Biochemist: How does a nanobody grip a surface where aromatic rings, which favor burial, lie among charged groups, which favor water? Our target is a DUF3892 domain-containing protein from Polyangiaceae.

Target sequence: MANYIGCVEHEDGRIKKLRVYESKEWKTKDRKTVVSEIDDSKTEYYTWYYNPKTEKYESGPQVNVVWVNRVAFLRTDRNNYAADNLGSLPPLDRCPF

Starting nanobody: QVQLQESGGGLVQAGGSLRLTCALSERINSDLIVGWFRQPPGKEREFVASLIVSSGSTHYTDSVKGRFTISRDNAENTLYLQMNSLKTEDTAVYYCAALRLEDDSNLSWRLYWGQGTQVTVSS

A model of the two together, with the target as the first chain:
Amino acid sequence: MANYIGCVEHEDGRIKKLRVYESKEWKTKDRKTVVSEIDDSKTEYYTWYYNPKTEKYESGPQVNVVWVNRVAFLRTDRNNYAADNLGSLPPLDRCPF
Amino acid sequence: QVQLQESGGGLVQAGGSLRLTCALSERINSDLIVGWFRQPPGKEREFVASLIVSSGSTHYTDSVKGRFTISRDNAENTLYLQMNSLKTEDTAVYYCAALRLEDDSNLSWRLYWGQGTQVTVSS
């Protein structure tokens, strides 16, 4: 069963906490938990974004863990950049979830 | 389909209070997330507050925490925004919103908007 990320909180330019839809509930998870669920447990994660053209929240691309110099990054592309990139998700303090 | 109608806007002096009301056309049930957004003059619509009906959890943008309270009355199918200690920066058109789970198998959520109610805070 797939999980969805709707909002993220950054600290020092990196994702620290995520607002996640899991098992019909919205909950907050830390970065380490999400990385472990993707990398170890093979849990599928997707972004969840608002499309103003359709006026709906829609599933975005799959989130992957990318390892660069033994550091894990959360990305929706397959580039090996040493940075998180889940697109334009709102911060937790502007999260309606 | 959810229809939303706001009321309670108006002109108020800074430091004052207003209570916005939103009437929903259907029962407030566990497949809804309800909330308030606002559009300040010359700015994009921004999030104010939300309530996740299934859990009862509330969320607020930082600029309104401690001053605004979202609540509901399920018997009246009504959502409220109590706005206290109003500032001139709170001047905006306020919109009631509902995010409704349309299809659990596709996780299809649809966003419904009200028509908006003007709140003007004078100094």

Structural biologist: Its CDR3 loop lies along the target's strands, while CDR1, CDR2 and the framework meet the target's C-terminal tail. All structures and binding effects here are computed and await experimental confirmation. Numbering is sequential along each chain, and every swap is made in the incumbent, the best binder so far.

Biochemist: Leu111 in CDR3 rests on target Tyr50 and shares a backbone hydrogen bond with target Glu55. Does Leu111 to Arg make a weaker binder?

Structural biologist: Yes, it is predicted to be weaker. No reliable pose emerges, though a long, charged side chain may suit this aromatic neighbor poorly.

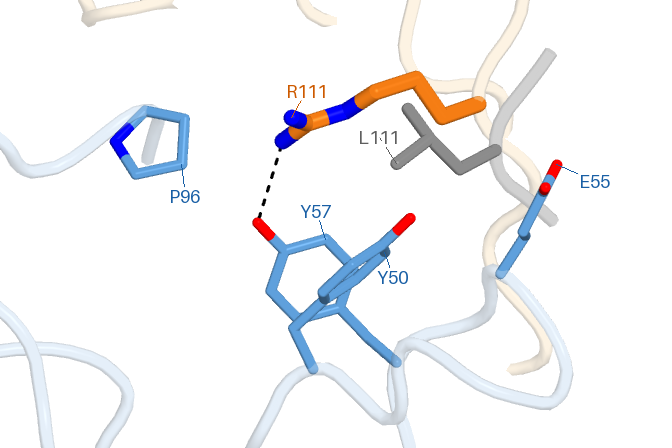
Leu111 to Arg, with the old side chain gray, the new one orange, and target Tyr50, Glu55, Tyr57 and Pro96 blue. Each close-up shows one of several predicted models, with close polar atoms joined by dashes; the discussion ignores those that don't recur across predictions.

Biochemist: Does Leu111 to Val, at that same contact, reduce binding?

Structural biologist: No, it greatly increases predicted binding, and this design becomes the incumbent. Valine keeps the backbone bond and fits against target Tyr50, Glu55 and Tyr57. Gains elsewhere include a hydrogen bond from binder Trp113 to target Tyr50. A compact, beta-branched residue probably suits pairing with a strand.

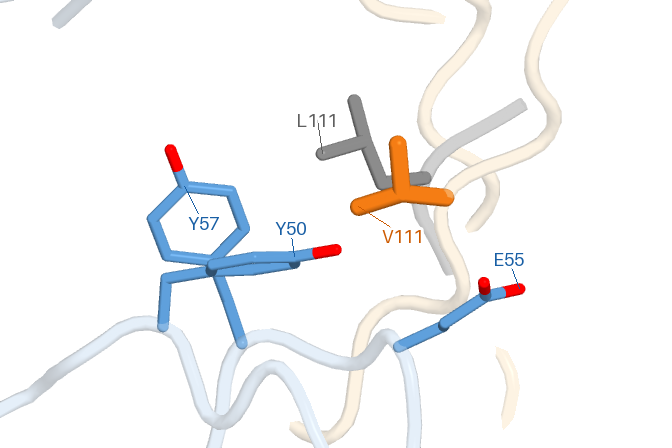
Leu111 to Val, with target Tyr50, Glu55 and Tyr57.

Biochemist: Ile52 in CDR2 contacts target Phe97, and Ser108 in CDR3 grazes target Lys56 and Tyr57. What do Ile52 to Trp and Ser108 to Thr do to affinity?

Structural biologist: They reduce predicted affinity. Tryptophan reaches target Trp26 and Phe97, and threonine meets target Lys56, but binder Ile33 and His59 lose their hold on Phe97. The larger ring may crowd them, although neither swap is isolated.

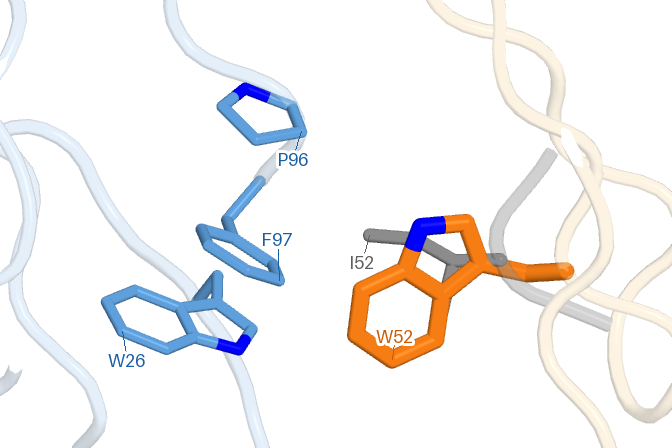
Ile52 to Trp, with target Trp26, Pro96 and Phe97.

Biochemist: Ile33 in CDR1 touches target Phe97, while Leu99 in CDR3 spans target Tyr57 and Phe97. How does Ile33 to Met with Leu99 to Glu compare with the incumbent?

Structural biologist: It falls far short in the predictions, with no dependable pose. Burying a carboxylate between rings is plausibly costly, but methionine may contribute.

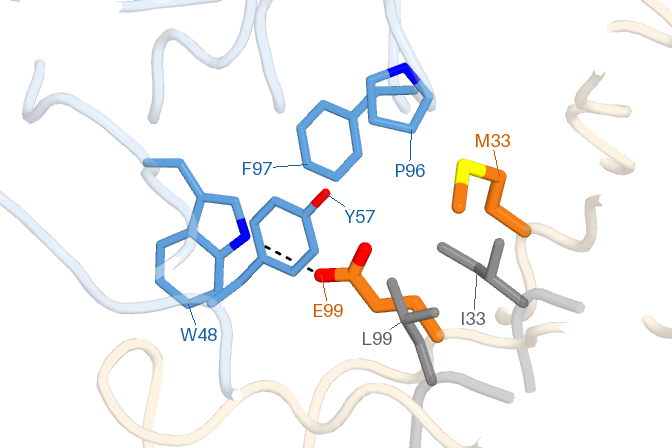
Leu99 to Glu and Ile33 to Met, with target Trp48, Tyr57, Pro96 and Phe97.

Biochemist: Arg110 in CDR3 lies against target Lys56, another positive charge. Explain how Arg110 to Lys changes binding.

Structural biologist: It leaves computed binding about as is, so arginine stays. Lysine gains a salt bridge to target Glu55 and a hydrogen bond to the backbone of target Thr54, perhaps offset by the cost of shedding water.

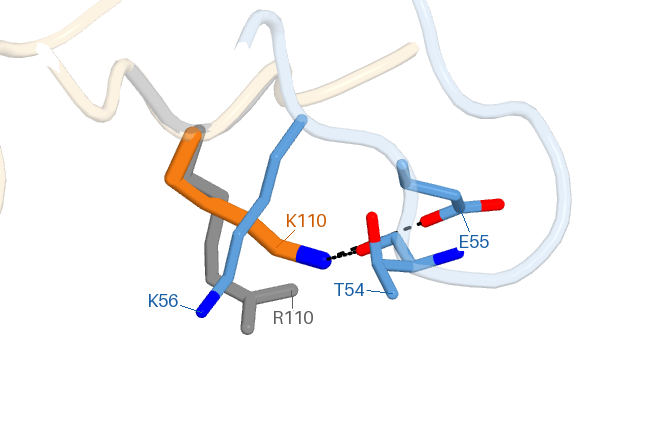
Arg110 to Lys, with target Thr54, Glu55 and Lys56.

Biochemist: Asn106 in CDR3 skims target Tyr4 and Ser59. Is Asn106 to Arg a weaker binder?

Structural biologist: Not weaker, just about equivalent in the model, and the incumbent stands. Arginine skims the same residues, suggesting a peripheral position.

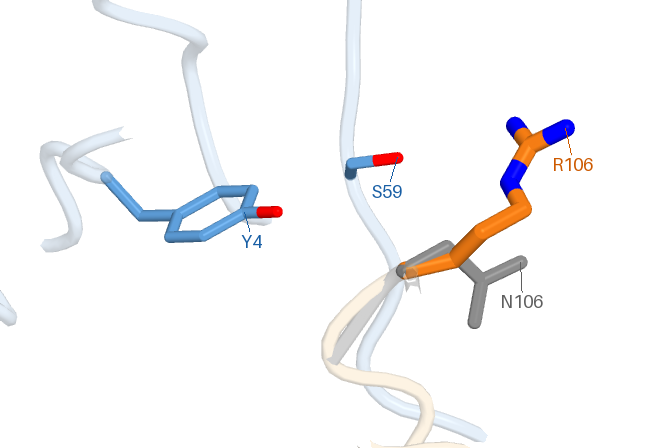
Asn106 to Arg, with target Tyr4 and Ser59.

Biochemist: Asp104 in CDR3 only just reaches target Lys24. Does Asp104 to Gly reduce binding?

Structural biologist: Yes, predicted binding drops. Glycine makes no lasting contact, binder Leu107 loses its backbone hydrogen bond to target Trp48, and binder His59 leaves target Pro96. Lost charge or a looser loop could be responsible.

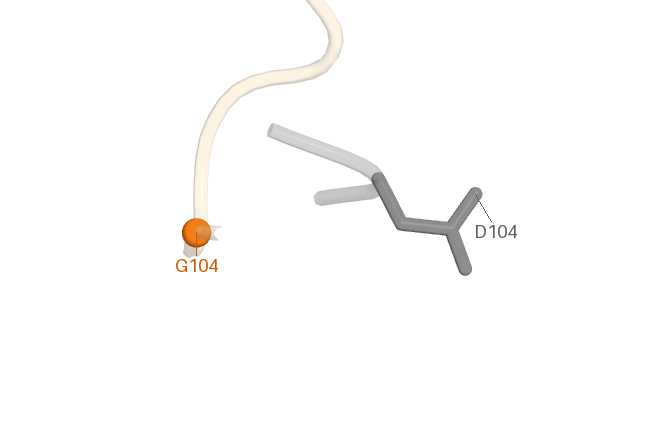
Asp104 to Gly, with the old binder overlaid on the new pose and no target residue close enough to draw.

Biochemist: Ser108 grazes target Lys56 and Tyr57, and Val111 fits against target Tyr50, Glu55 and Tyr57. What do Ser108 to Glu and Val111 to Ala do to affinity?

Structural biologist: They lower expected affinity. Glutamate forms a salt bridge with target Lys56, while alanine keeps the backbone bond but packs against Tyr50 alone. The lost packing may outweigh the new charge pair.

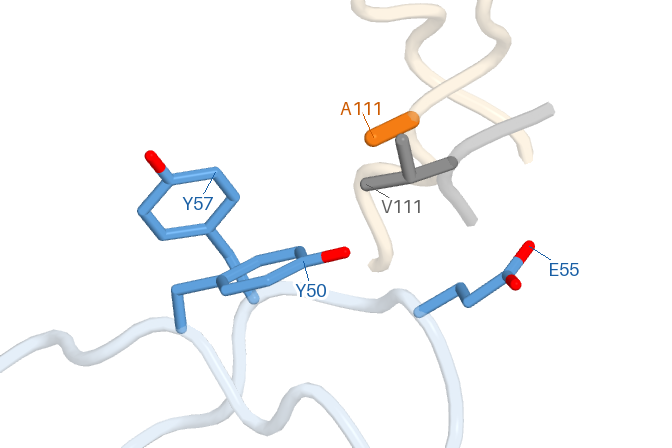
Val111 to Ala, with target Tyr50, Glu55 and Tyr57.

Biochemist: Val34 in CDR1 has no persistent target contact. How does Val34 to Leu compare with the incumbent?

Structural biologist: It is predicted to fall short. Leucine has no such contact either, so the interface doesn't explain the loss.

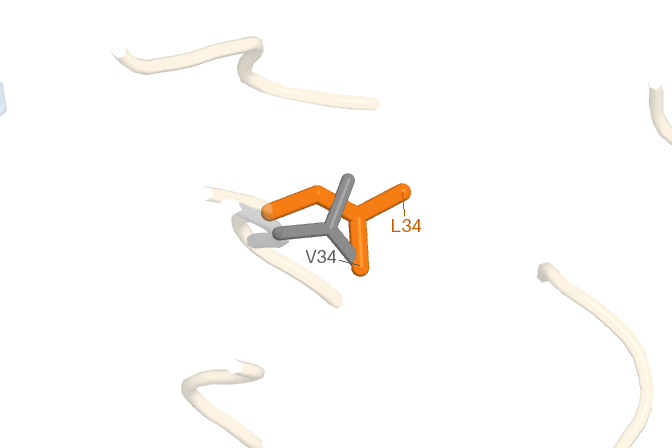
Val34 to Leu, with no target residue close enough to draw.

Biochemist: Glu102 in CDR3 forms a salt bridge with target Lys56, which binder Arg110 also touches. Explain how Glu102 to Phe with Arg110 to Phe changes binding.

Structural biologist: It sharply erodes modelled binding. Phe110 still touches that lysine, but Phe102 finds no partner, and binder Leu107 and Trp113 lose hydrogen bonds to the target. Rings probably serve this charged patch poorly, though the swaps can't be separated.

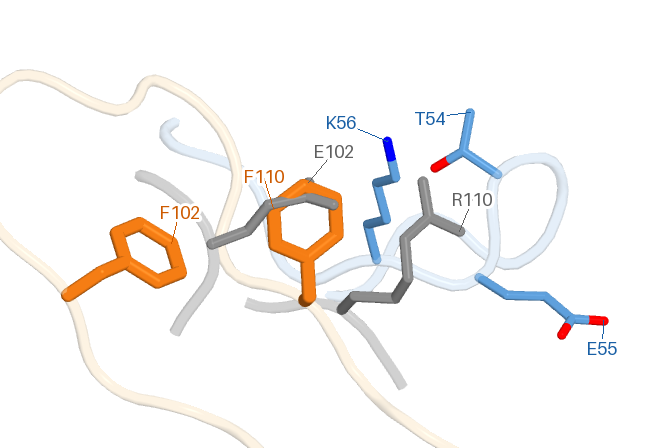
Arg110 to Phe and Glu102 to Phe, with target Thr54, Glu55 and Lys56.

Biochemist: Leu99 spans target Tyr57 and Phe97, and Leu107 in CDR3 nestles among target Tyr4, Tyr21 and Trp48. Do Leu99 to Asp and Leu107 to Met make a weaker binder?

Structural biologist: Yes, far weaker by prediction, and the pose is uncertain. An acid at position 99 is again suspect, but again it comes with another swap.

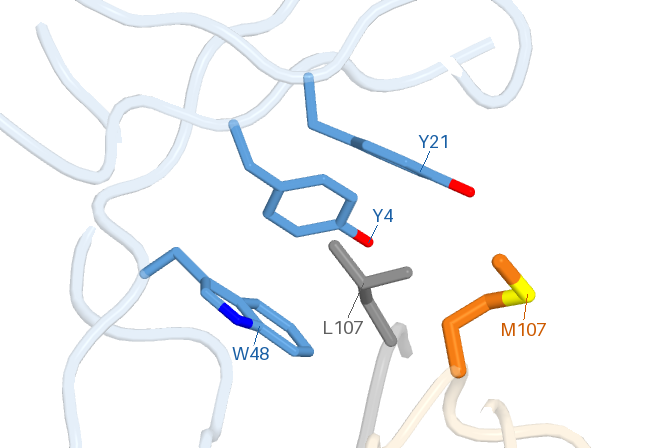
Leu107 to Met, with target Tyr4, Tyr21 and Trp48.

Biochemist: Asn106 borders the aromatic cluster that holds Leu107. Does Asn106 to Gly with Leu107 to His reduce binding?

Structural biologist: Yes, it reduces computed binding. Glycine only brushes the target. Histidine hydrogen-bonds to target Tyr4 and, through its backbone, Ser59, but gives up Tyr21 and Trp48. Polar bonds apparently don't replace that packing.

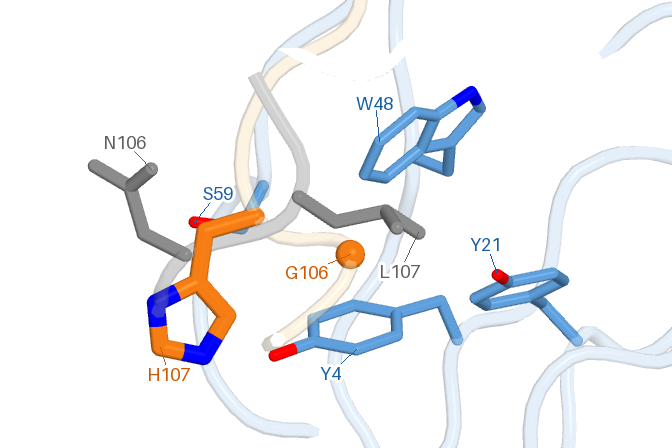
Leu107 to His and Asn106 to Gly, with target Tyr4, Tyr21, Trp48 and Ser59.

Biochemist: What does Leu107 to Tyr alone, among those same rings, do to affinity?

Structural biologist: It reduces predicted affinity. Tyrosine packs only against target Tyr4, suggesting that a flat ring fits here less well than branched leucine.

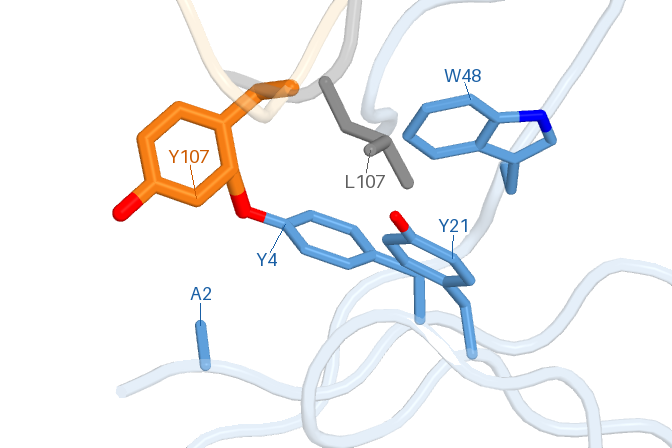
Leu107 to Tyr, with target Ala2, Tyr4, Tyr21 and Trp48.

Biochemist: In CDR3, Asp104 brushes target Lys24 and Ser105 brushes target Tyr4. How does Asp104 to Gln with Ser105 to Gly compare with the incumbent?

Structural biologist: It falls short in the model. Neither new residue holds a target contact, and binder Leu107 and Trp113 lose their hydrogen bonds to the target. Charge and flexibility both remain possible causes.

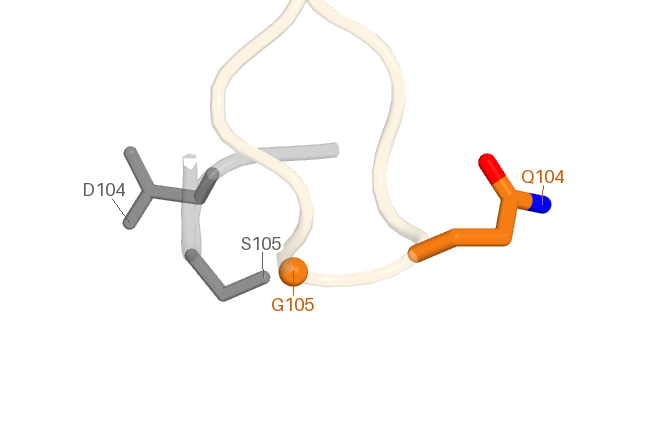
Asp104 to Gln and Ser105 to Gly, with the old binder overlaid on the new pose and no target residue within drawing range.

Biochemist: Explain how Asp104 to Asn, at that glancing contact with target Lys24, changes binding.

Structural biologist: It erodes predicted binding. Asparagine makes no steady contact. Since it keeps roughly the shape but drops the charge, attraction to that lysine probably matters, which also fits the glycine and glutamine designs.

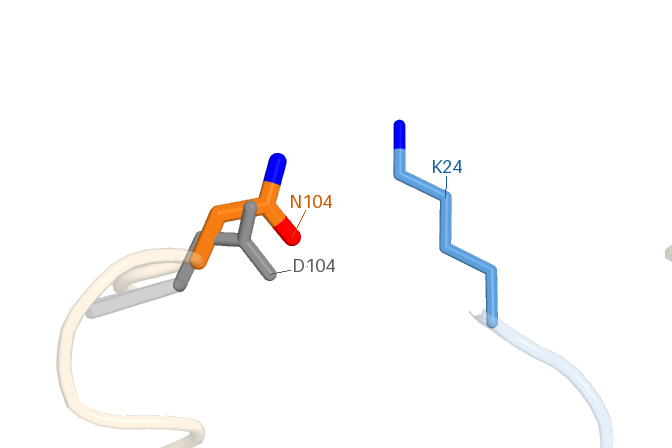
Asp104 to Asn, with target Lys24.

Biochemist: Trp109 in CDR3 leans on target Trp48 and pairs backbones with target Tyr57, while Arg110 adjoins target Lys56. Do Trp109 to Met and Arg110 to Lys make a weaker binder?

Structural biologist: Not weaker; it is predicted to be stronger, and both swaps join Val111 in the new incumbent. Methionine keeps both contacts, and lysine again bonds to target Thr54 and Glu55, though binder His59 loses a hydrogen bond to target Phe97. Lysine alone is about neutral, so methionine probably helps, by itself or with lysine, perhaps by fitting more flexibly.

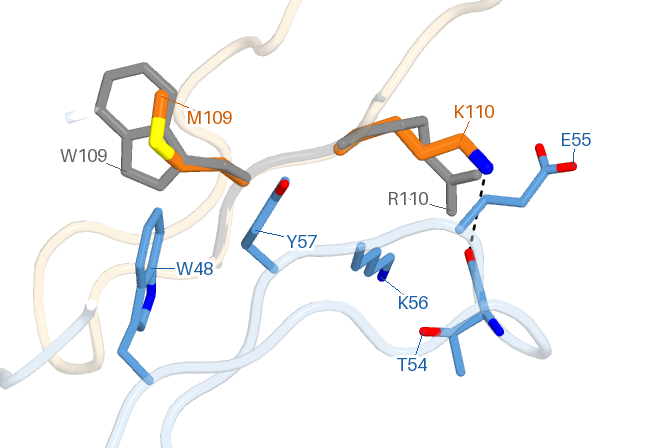
Trp109 to Met and Arg110 to Lys, with target Trp48, Thr54, Glu55, Lys56 and Tyr57.

Biochemist: Asn106 now grazes target Tyr4, Trp48 and Ser59, and Leu107 keeps its aromatic neighbors. Does Asn106 to Gly with Leu107 to Ile reduce binding?

Structural biologist: Yes, expected binding falls. Glycine loses touch, and isoleucine reaches target Tyr4 and Trp48 but misses Tyr21. The branch point may matter, although glycine could also loosen the loop.

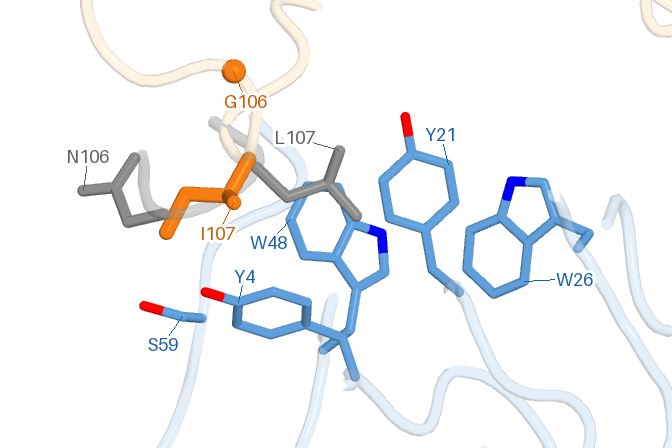
Leu107 to Ile and Asn106 to Gly, with target Tyr4, Tyr21, Trp26, Trp48 and Ser59.

Biochemist: With Leu107 in that cluster and Val111 against target Tyr50, Glu55 and Tyr57, what do Leu107 to Arg and Val111 to Ala do to affinity?

Structural biologist: They greatly reduce computed affinity. Arginine merely skirts the cluster, alanine keeps only its backbone bond, and binder Leu99 loses target Phe97. The packing losses probably compound.

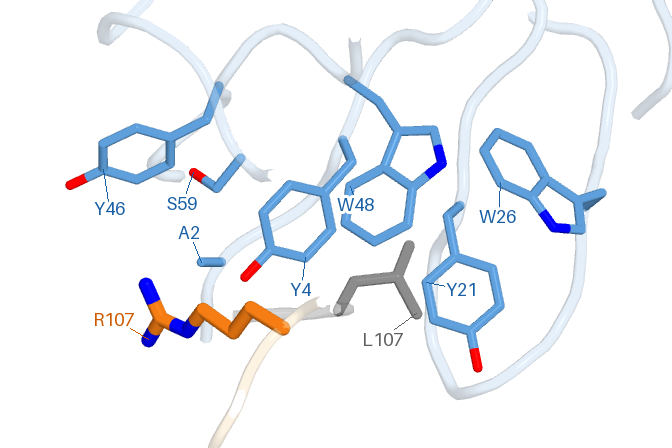
Leu107 to Arg, with target residues including Tyr4, Tyr21, Trp48 and Ser59.

Biochemist: How does Leu107 to Gly, removing the side chain among target Tyr4, Tyr21 and Trp48, compare with the incumbent?

Structural biologist: It is predicted to fall far short. Glycine scarcely reaches Trp48, and binder Ser105 loses its backbone hydrogen bond to target Tyr4. Leucine likely both fills the cluster and steadies the loop.

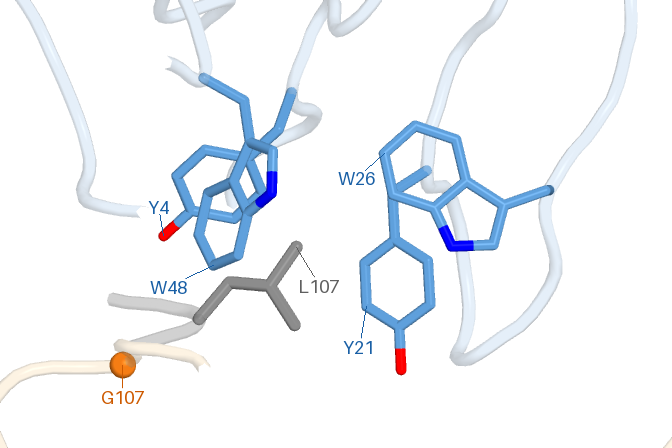
Leu107 to Gly, with target Tyr4, Tyr21, Trp26 and Trp48.

Biochemist: Which design is best overall?

Structural biologist: The one carrying Leu111 to Val, Trp109 to Met and Arg110 to Lys. It is predicted to bind far better than the start, with a confidently modelled interface.

Final sequence: QVQLQESGGGLVQAGGSLRLTCALSERINSDLIVGWFRQPPGKEREFVASLIVSSGSTHYTDSVKGRFTISRDNAENTLYLQMNSLKTEDTAVYYCAALRLEDDSNLSMKVYWGQGTQVTVSS

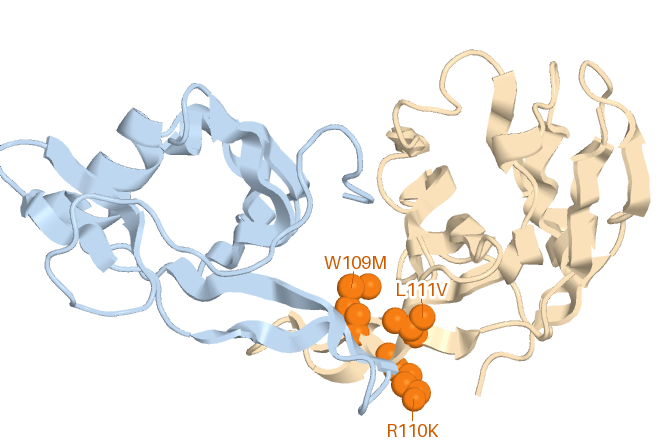
The final complex, with the target pale blue, the binder pale orange, and binder Met109, Lys110 and Val111 as orange spheres.

Biochemist: So what does this target want from a binder?

Structural biologist: The predictions favor well-fitted, nonaromatic hydrophobic side chains against its rings: Leu107 among target Tyr4, Tyr21 and Trp48, Met109 on target Trp48, Val111 by target Tyr50 and Tyr57, and probably Leu99 between target Tyr57 and Phe97. Backbone bonds align CDR3 with the target's strand, while binder Ile33, Phe47, Ser50, Ile52 and His59 hold the tail.

They also favor an acid at binder position 104, and the best design pairs Glu102 with target Lys56 and Lys110 with target Glu55, though an added salt bridge alone need not help. They argue against replacing Leu107 or Val34 and against arginine at 111. Less certainly, because those swaps come in pairs, they disfavor acids at 99, extra bulk at 52, alanine at 111 and rings at 102 and 110.